The target is Spermatogenesis-associated protein 20-like TRX domain-containing protein.

Target sequence: MPNRLAKETSPYLLQHAENPVDWYPWGEEATSLARLRNKPILLSIGYSACHWCHVMERESFEDHTVAALMNELFVNVKVDREERPDIDQIYMKAVQAMTGGGGWPLTAFLTPEGTPFYGGTYFPPVPHQGIPSFTQVLRAAADAYKTRPDDVRGPGRKVISSNQKSICSDKGN

Starting nanobody, numbered sequentially along its chain: QVQLQESGGGLVQAGGSLRLSCAASGNILSTYAMGWYRQAPGKEREFVAAISPTGRTYYADSVKGRFTISRDNAKNTVYLQMNSLKPEDTAVYYCASDYGPYWGQGTQVTVSS

Co-folded model of the target and the binder:
Amino acid sequence: MPNRLAKETSPYLLQHAENPVDWYPWGEEATSLARLRNKPILLSIGYSACHWCHVMERESFEDHTVAALMNELFVNVKVDREERPDIDQIYMKAVQAMTGGGGWPLTAFLTPEGTPFYGGTYFPPVPHQGIPSFTQVLRAAADAYKTRPDDVRGPGRKVISSNQKSICSDKGN
Amino acid sequence: QVQLQESGGGLVQAGGSLRLSCAASGNILSTYAMGWYRQAPGKEREFVAAISPTGRTYYADSVKGRFTISRDNAKNTVYLQMNSLKPEDTAVYYCASDYGPYWGQGTQVTVSS
């Protein structure tokens, strides 16, 4: 069964419509599902002529076992930077700020509200020269999301932002 | 790293059944998505079935309704129940985890007509 990208017009998105990953386009359906299921978003950004985007697709997004893990842990969103340069610019800057580097494929992990908490670019299918495998990254990002303090919705409710997460973890000072 | 060992293959007549086992040497099978793949002589390896960490199952169209993937977390083992076997199912069957493209030695399944 094709995923939701089959209804898109971007050649880059259509290329991924038959991936076993349950890809969503950027939009309200994906963010609403992430909130409903309390799952983080995996945002993947690339474009048609991107060599490493196609390498990552072959190595990971076409692998049914990797896709089973992705579909379990995340709401998976695919963006074509040529179609949405606004979204590309926002999340490329965020990843560059977090990691010191950028490029495509861009991989960002977001809260359901769209706040990035981790990211990178290309991740290999096996650990290589100090770079973790894609599935190691997937599990680490999902675990970080699960252990986030979201119990501040109590009687004195607070709005939790990504900027305050590191401060909350250092509460003992 | 998870080490994987397939077993349970053999020779069976068409219409018969076999159950393959994949024993993981690790200790956290419930953490990994697991899959079965097969490779017939002269053909590329193809997907057969996968199971997510929480038990969602996925099947290739060619085996849907005949094969069942399952796991027993207490035994750290994934199974492939193969029913209504056809000569086209003849292949070496491999177990894999989501942790890279590492393959075991495989187990031969031969379906005679």

Every structure and outcome here is computed, and none has been tested by experiment.

## Mutant 1: G35L

We begin with G35L, and predicted binding heads sharply downward. The binder's Gly35, in CDR1, only grazes the target's Thr65, and with leucine there the complex cannot be placed reliably. Glycine has no side chain, so leucine may simply not fit.

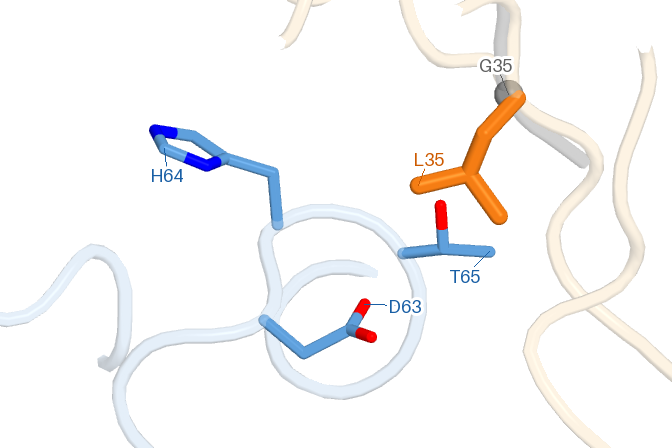
G35L is overlaid on the earlier pose near target Asp63, His64 and Thr65, with the old side chain gray, the new one orange and target residues blue. Dashes in these pictures mark polar contacts in a single prediction; only those that persist from model to model count as bonds in the text.

## Mutant 2: S52W

The S52W mutant looks, in prediction, like a much worse binder than the working design, which is still our starting sequence. Ser52, in CDR2, rests against the target's helical Glu72 and hydrogen-bonds to it. Tryptophan yields no dependable binding geometry, plausibly because a bulky ring cannot stand in for a small hydroxyl.

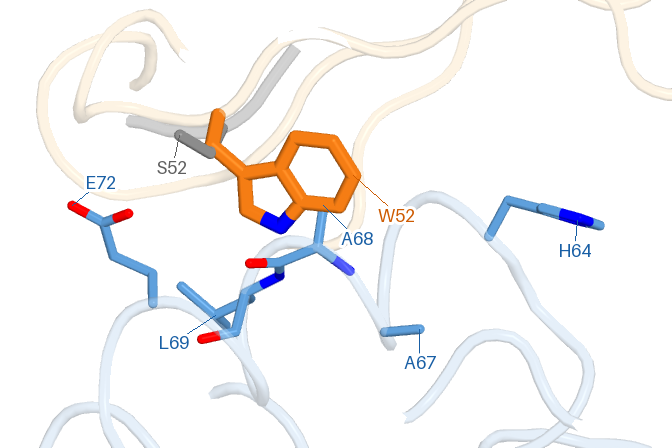
S52W is overlaid on the earlier pose near target Ala68, Leu69 and Glu72.

## Mutant 3: A33N

If the binder undergoes A33N, its complex is expected to form far less readily. Ala33, in CDR1, nestles against the target's helical Thr65, Ala68 and Leu69, and the mutant's placement is uncertain. This largely nonpolar patch probably suits a methyl group better than a larger, polar amide.

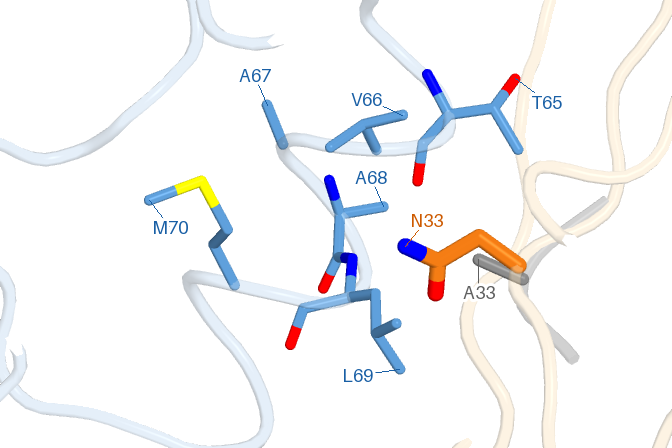
A33N is overlaid on the earlier pose near target Thr65, Ala68 and Leu69.

## Mutant 4: A33P and Y99N

Put simply, A33P with Y99N makes the modelled binder stick much less tightly. Ala33 sits on that same helical patch, while Tyr99, in CDR3, leans on the target's Pro127. No convincing arrangement emerges for the pair. Proline constrains the backbone and asparagine gives up an aromatic ring, but we cannot separate their effects.

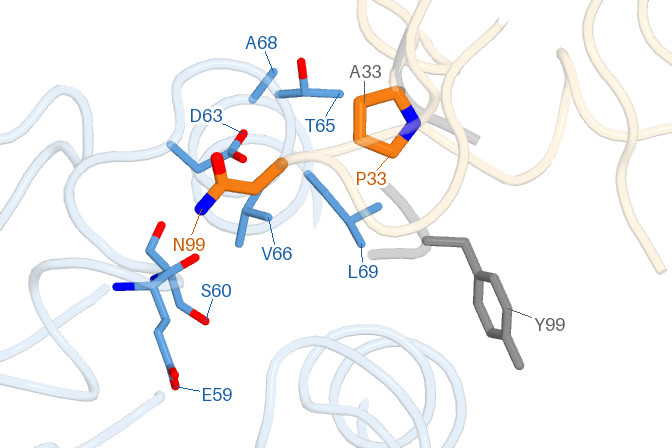
A33P and Y99N are overlaid on the earlier pose, with target Asp63, Thr65, Ala68 and Leu69 among the residues drawn.

## Mutant 5: G35A

For G35A, the direction of predicted binding is steeply down. Alanine brushes the target's Thr65 just as glycine does, but the binder's Ala33 loses touch with Leu69, and its framework Tyr37 loses hydrogen bonds to the target's Asp63 and the Thr65 backbone. Taken with the leucine result, this suggests that even a methyl group here disturbs the fit.

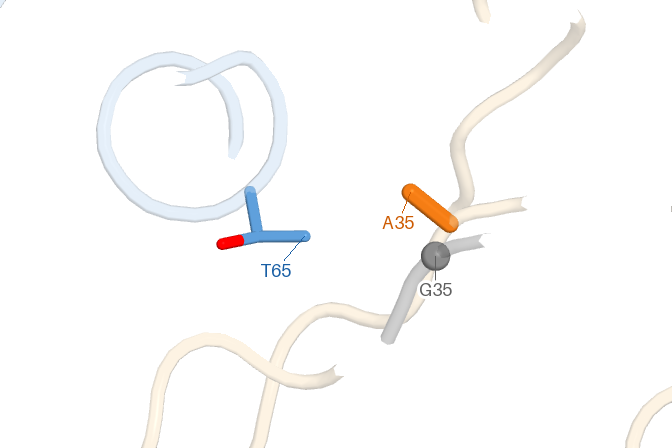
G35A is shown beside target Thr65.

## Mutant 6: P53I

P53I comes out as a worse predicted binder than the working design. Pro53, in CDR2, lies against the target's Leu69 and Glu72, whereas isoleucine keeps only Glu72. The binder's Ala33 also parts from Thr65 and Leu69. Both side chains are nonpolar, so proline's compact, rigid shape may be what seats these loops on the helix.

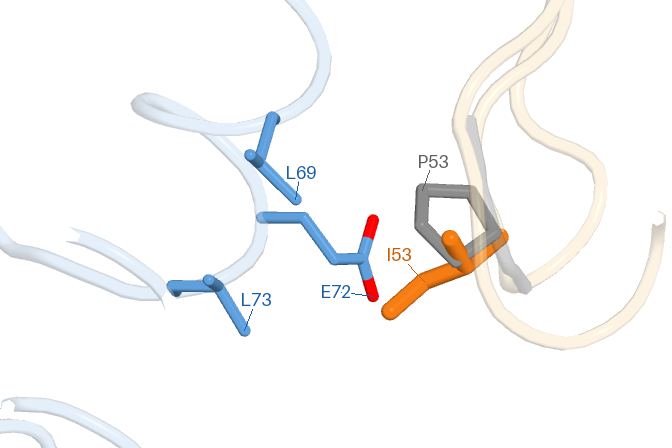
P53I is shown with target Leu69, Glu72 and Leu73.

## Mutant 7: Y58F and D98P

With Y58F and D98P, we expect the complex to form much less readily. The binder's Tyr58, in CDR2, covers the target's Ala68. Asp98, in CDR3, touches the target's Thr65 and Thr135, hydrogen-bonds to Thr135 through its backbone, and forms a salt bridge with Arg139.

The mutant finds no trustworthy position. Losing the charge and stiffening the backbone at 98 seems more disruptive than losing a hydroxyl at 58, though neither replacement is tested alone.

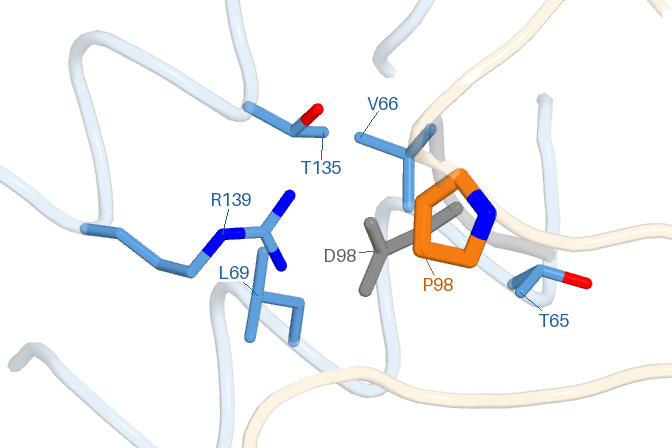
D98P is overlaid on the earlier pose near target Thr65, Thr135 and Arg139.

## Mutant 8: Y32N and Y58W

In short, Y32N with Y58W gives a far looser predicted grip. The binder's Tyr32, in CDR1, lies against the target's Arg139, and Tyr58 against Ala68. One ring disappears and the other grows, and the resulting geometry is unreliable. Either replacement could be responsible.

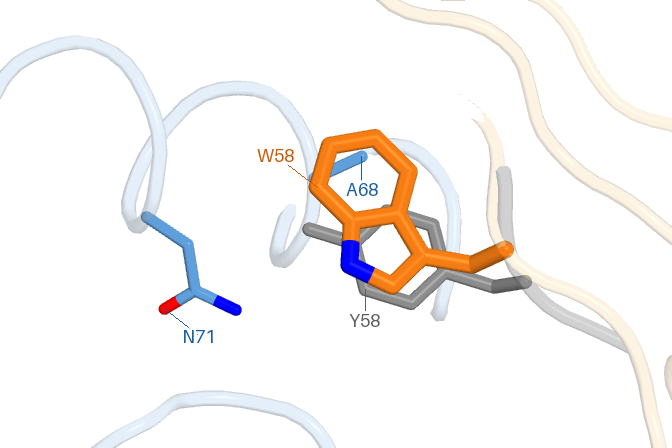
Y58W is shown with target Ala68 and Asn71.

## Mutant 9: P101W and Y102L

Next come P101W and Y102L, and predicted binding falls a long way. In CDR3, Pro101 skims the target's Pro125 and Val126, while Tyr102 rests on Val126, a loop residue. The mutant has no well-defined placement. The pair may reshape CDR3, but those modest contacts do little to explain so large a drop.

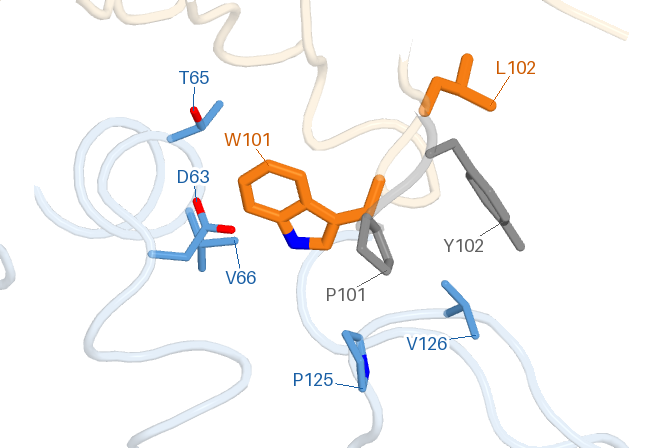
P101W and Y102L are overlaid on the earlier pose near target Thr65, Pro125 and Val126.

## Mutant 10: Y32D

The Y32D mutant is predicted to bind worse than the working design. Aspartate trades tyrosine's contact with the target's Arg139 for a salt bridge to it, while the binder's Asp98 loses contact with Thr65. A new salt bridge is therefore no guarantee of a gain. The ring may serve better here, especially as Asp98 already offers that arginine a negative charge.

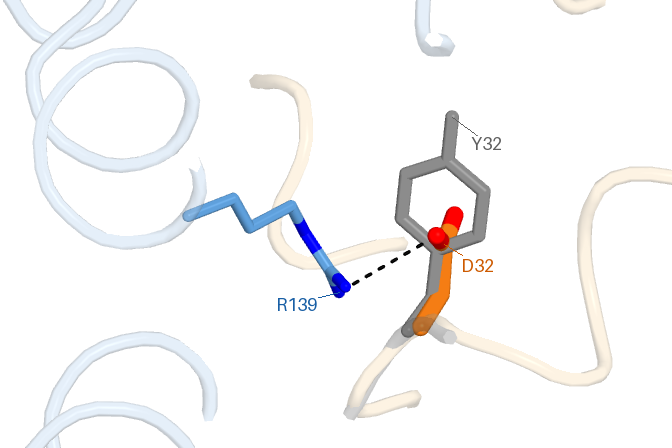
Y32D is shown beside target Arg139.

## Mutant 11: D98L

Give the binder D98L, and the modelled complex forms far less readily. Aspartate engages the target's Thr65, Thr135 and Arg139, while leucine leaves the binding mode unresolved. This time position 98 changes alone. Leucine is similar in size but uncharged, which points to the salt bridge as an important anchor.

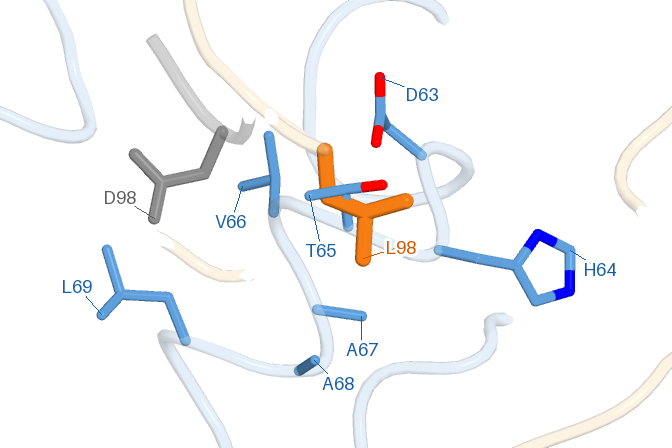
D98L is overlaid on the earlier pose near target Thr65, Val66 and Leu69.

## Mutant 12: A33P and P53I

Simply put, A33P with P53I is expected to make the binder hold on much less tightly. Both original residues touch the target's Leu69, and the double mutant cannot be positioned with confidence. P53I alone costs less, so proline at 33 appears to add harm, perhaps by distorting CDR1.

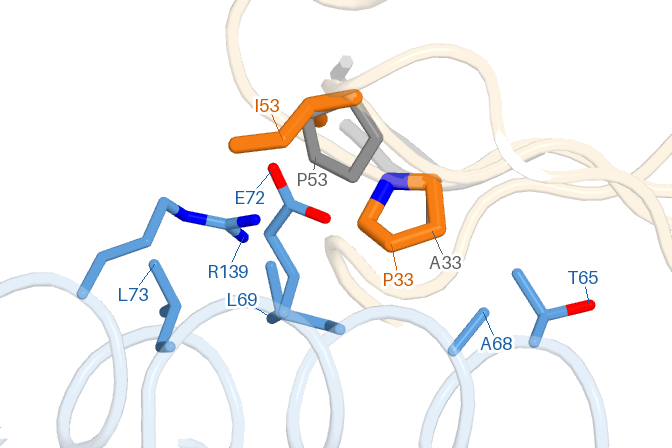
A33P and P53I are overlaid on the earlier pose near target Thr65, Ala68, Leu69 and Glu72.

## Mutant 13: Y32E and G100Y

With Y32E and G100Y, computed binding moves strongly downward. The binder's Tyr32 meets the target's Arg139, and Gly100, in CDR3, lightly touches Pro125 and Val126. The mutant's orientation is in doubt. Losing the ring at 32 may hurt, as with aspartate, and tyrosine at 100 may crowd the loop, but their shares are unknown.

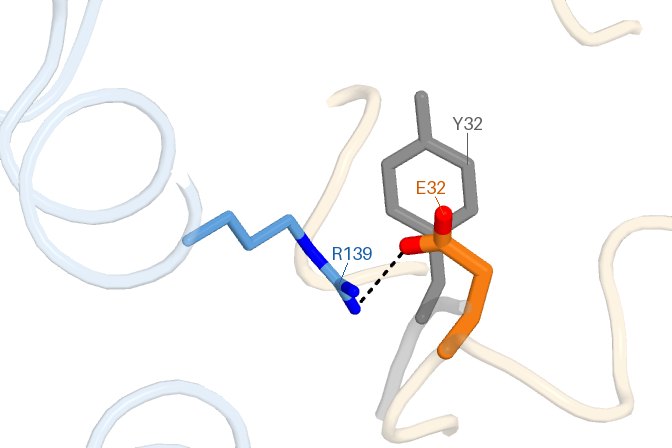
Y32E is shown beside target Arg139.

## Mutant 14: T54Y and D98E

The mutant carrying T54Y and D98E looks much weaker than the working design in predicted binding. Thr54, in CDR2, touches and hydrogen-bonds to the target's Glu72, while Asp98 pairs with Arg139. The replacements keep a hydroxyl and a negative charge, yet give no credible complex. Both reach farther than the originals, so either may misplace its polar group.

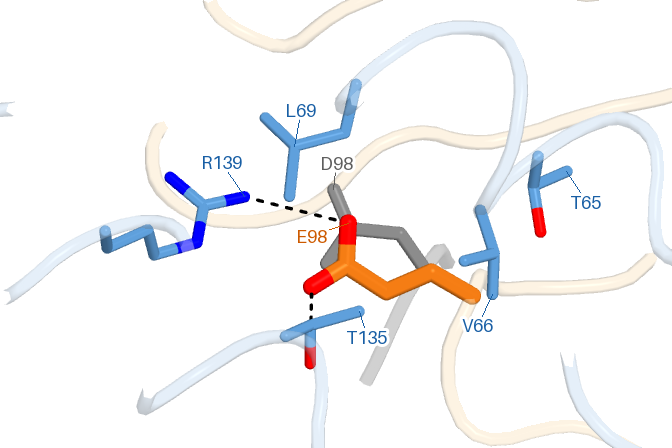
D98E is shown with target Thr65, Thr135 and Arg139.

## Mutant 15: T54V

After T54V, the complex is predicted to assemble far less readily. Valine nearly matches threonine's shape but lacks the hydroxyl that can hydrogen-bond to the target's Glu72, and the binder no longer settles reliably. Together with the serine at 52, this suggests that Glu72 favors small hydrogen-bond donors.

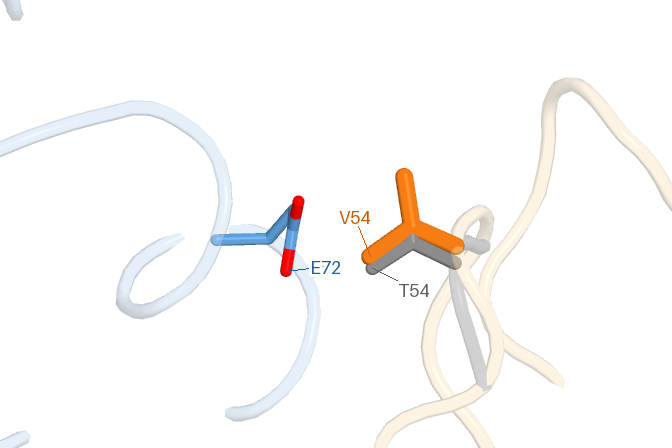
T54V is shown beside target Glu72.

## Mutant 16: Y99K

In plain terms, Y99K makes the binder stick much less tightly in the model. The binder's Tyr99 rests on the target's Pro127, and lysine leaves the docking uncertain. The replacement removes a ring and brings a positive charge near the target's Arg139, so repulsion is one possible cause.

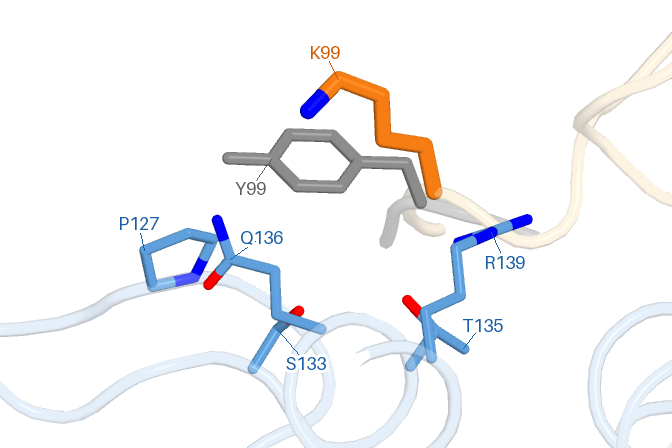
Y99K is shown with target Pro127, Gln136 and Arg139.

## Mutant 17: T31G and R56S

For T31G with R56S, predicted binding heads sharply upward, and this becomes the working design. In CDR1, glycine gives up threonine's packing against the target's Arg139 but keeps the backbone hydrogen bond to it. In CDR2, Arg56 has no consistent target contact, whereas serine just reaches Glu72.

The binder's Thr54 gains a backbone hydrogen bond to Glu72, while its Tyr37 loses the bond to the target's Asp63. Smaller side chains may let the loops settle better, though neither replacement can take the credit alone.

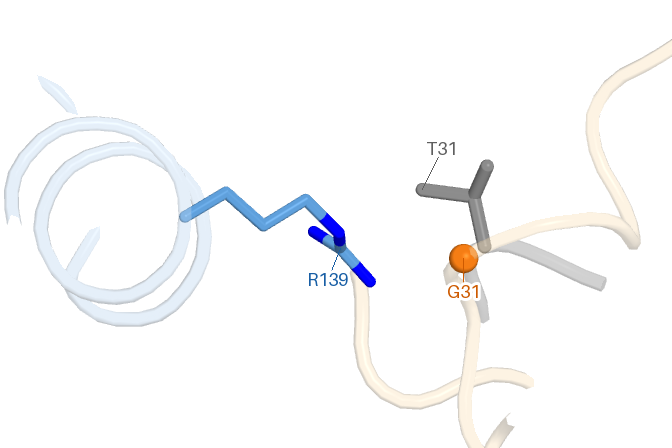
T31G is shown beside target Arg139.

## Mutant 18: Y99D

Y99D, added on top of T31G and R56S, looks like a better predicted binder than the working design, and we keep it. Here Tyr99 lies against the target's Pro127 and Gln136, while aspartate only brushes Thr135 and Arg139.

Such faint contacts do not explain the gain by themselves. A negative charge near Arg139 may help even without a salt bridge. That would fit lysine's poor showing, although lysine is tested on the starting sequence, as is the neutral asparagine paired with A33P.

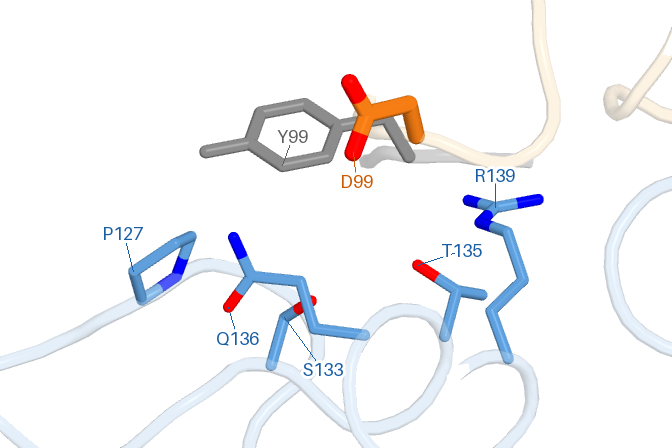
Y99D is shown with target Pro127, Thr135, Gln136 and Arg139.

## What the target wants

The best design overall carries T31G, R56S and Y99D. It is predicted to bind far better than the start, with a confidently modelled interface.

Final sequence: QVQLQESGGGLVQAGGSLRLSCAASGNILSGYAMGWYRQAPGKEREFVAAISPTGSTYYADSVKGRFTISRDNAKNTVYLQMNSLKPEDTAVYYCASDDGPYWGQGTQVTVSS

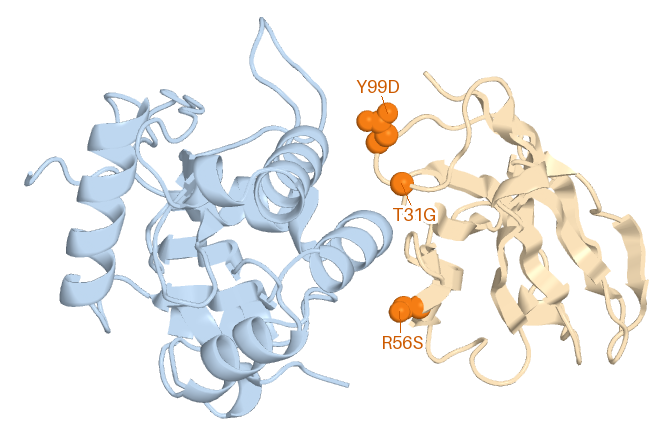
The whole final complex shows the target in pale blue, the binder in pale orange and the side chains that differ from the start as orange spheres.

Along the target's helix from His64 to Glu72, the predictions favor a close fit: glycine at binder position 35, alanine at 33 and proline at 53. Around them, the binder's Tyr37 hydrogen-bonds to Thr65, Phe47 rests on His64 and Tyr58 covers Ala68, though none of those is varied alone. At the target's Glu72, the predictions favor the small hydroxyl side chains of Ser52 and Thr54.

Around the target's Arg139, they favor a backbone hydrogen bond from binder position 31, tyrosine at 32, aspartate at 98 for the salt bridge, and another aspartate at 99. Glycine at 31 and serine at 56 are supported only as a pair.

The predictions argue against added bulk at 33, 35 or 52, against isoleucine at 53, and against removing the hydroxyl at 54 or the charge at 98. They also disfavor lysine at 99, and trading the ring at 32 for an acid, even one that makes a salt bridge.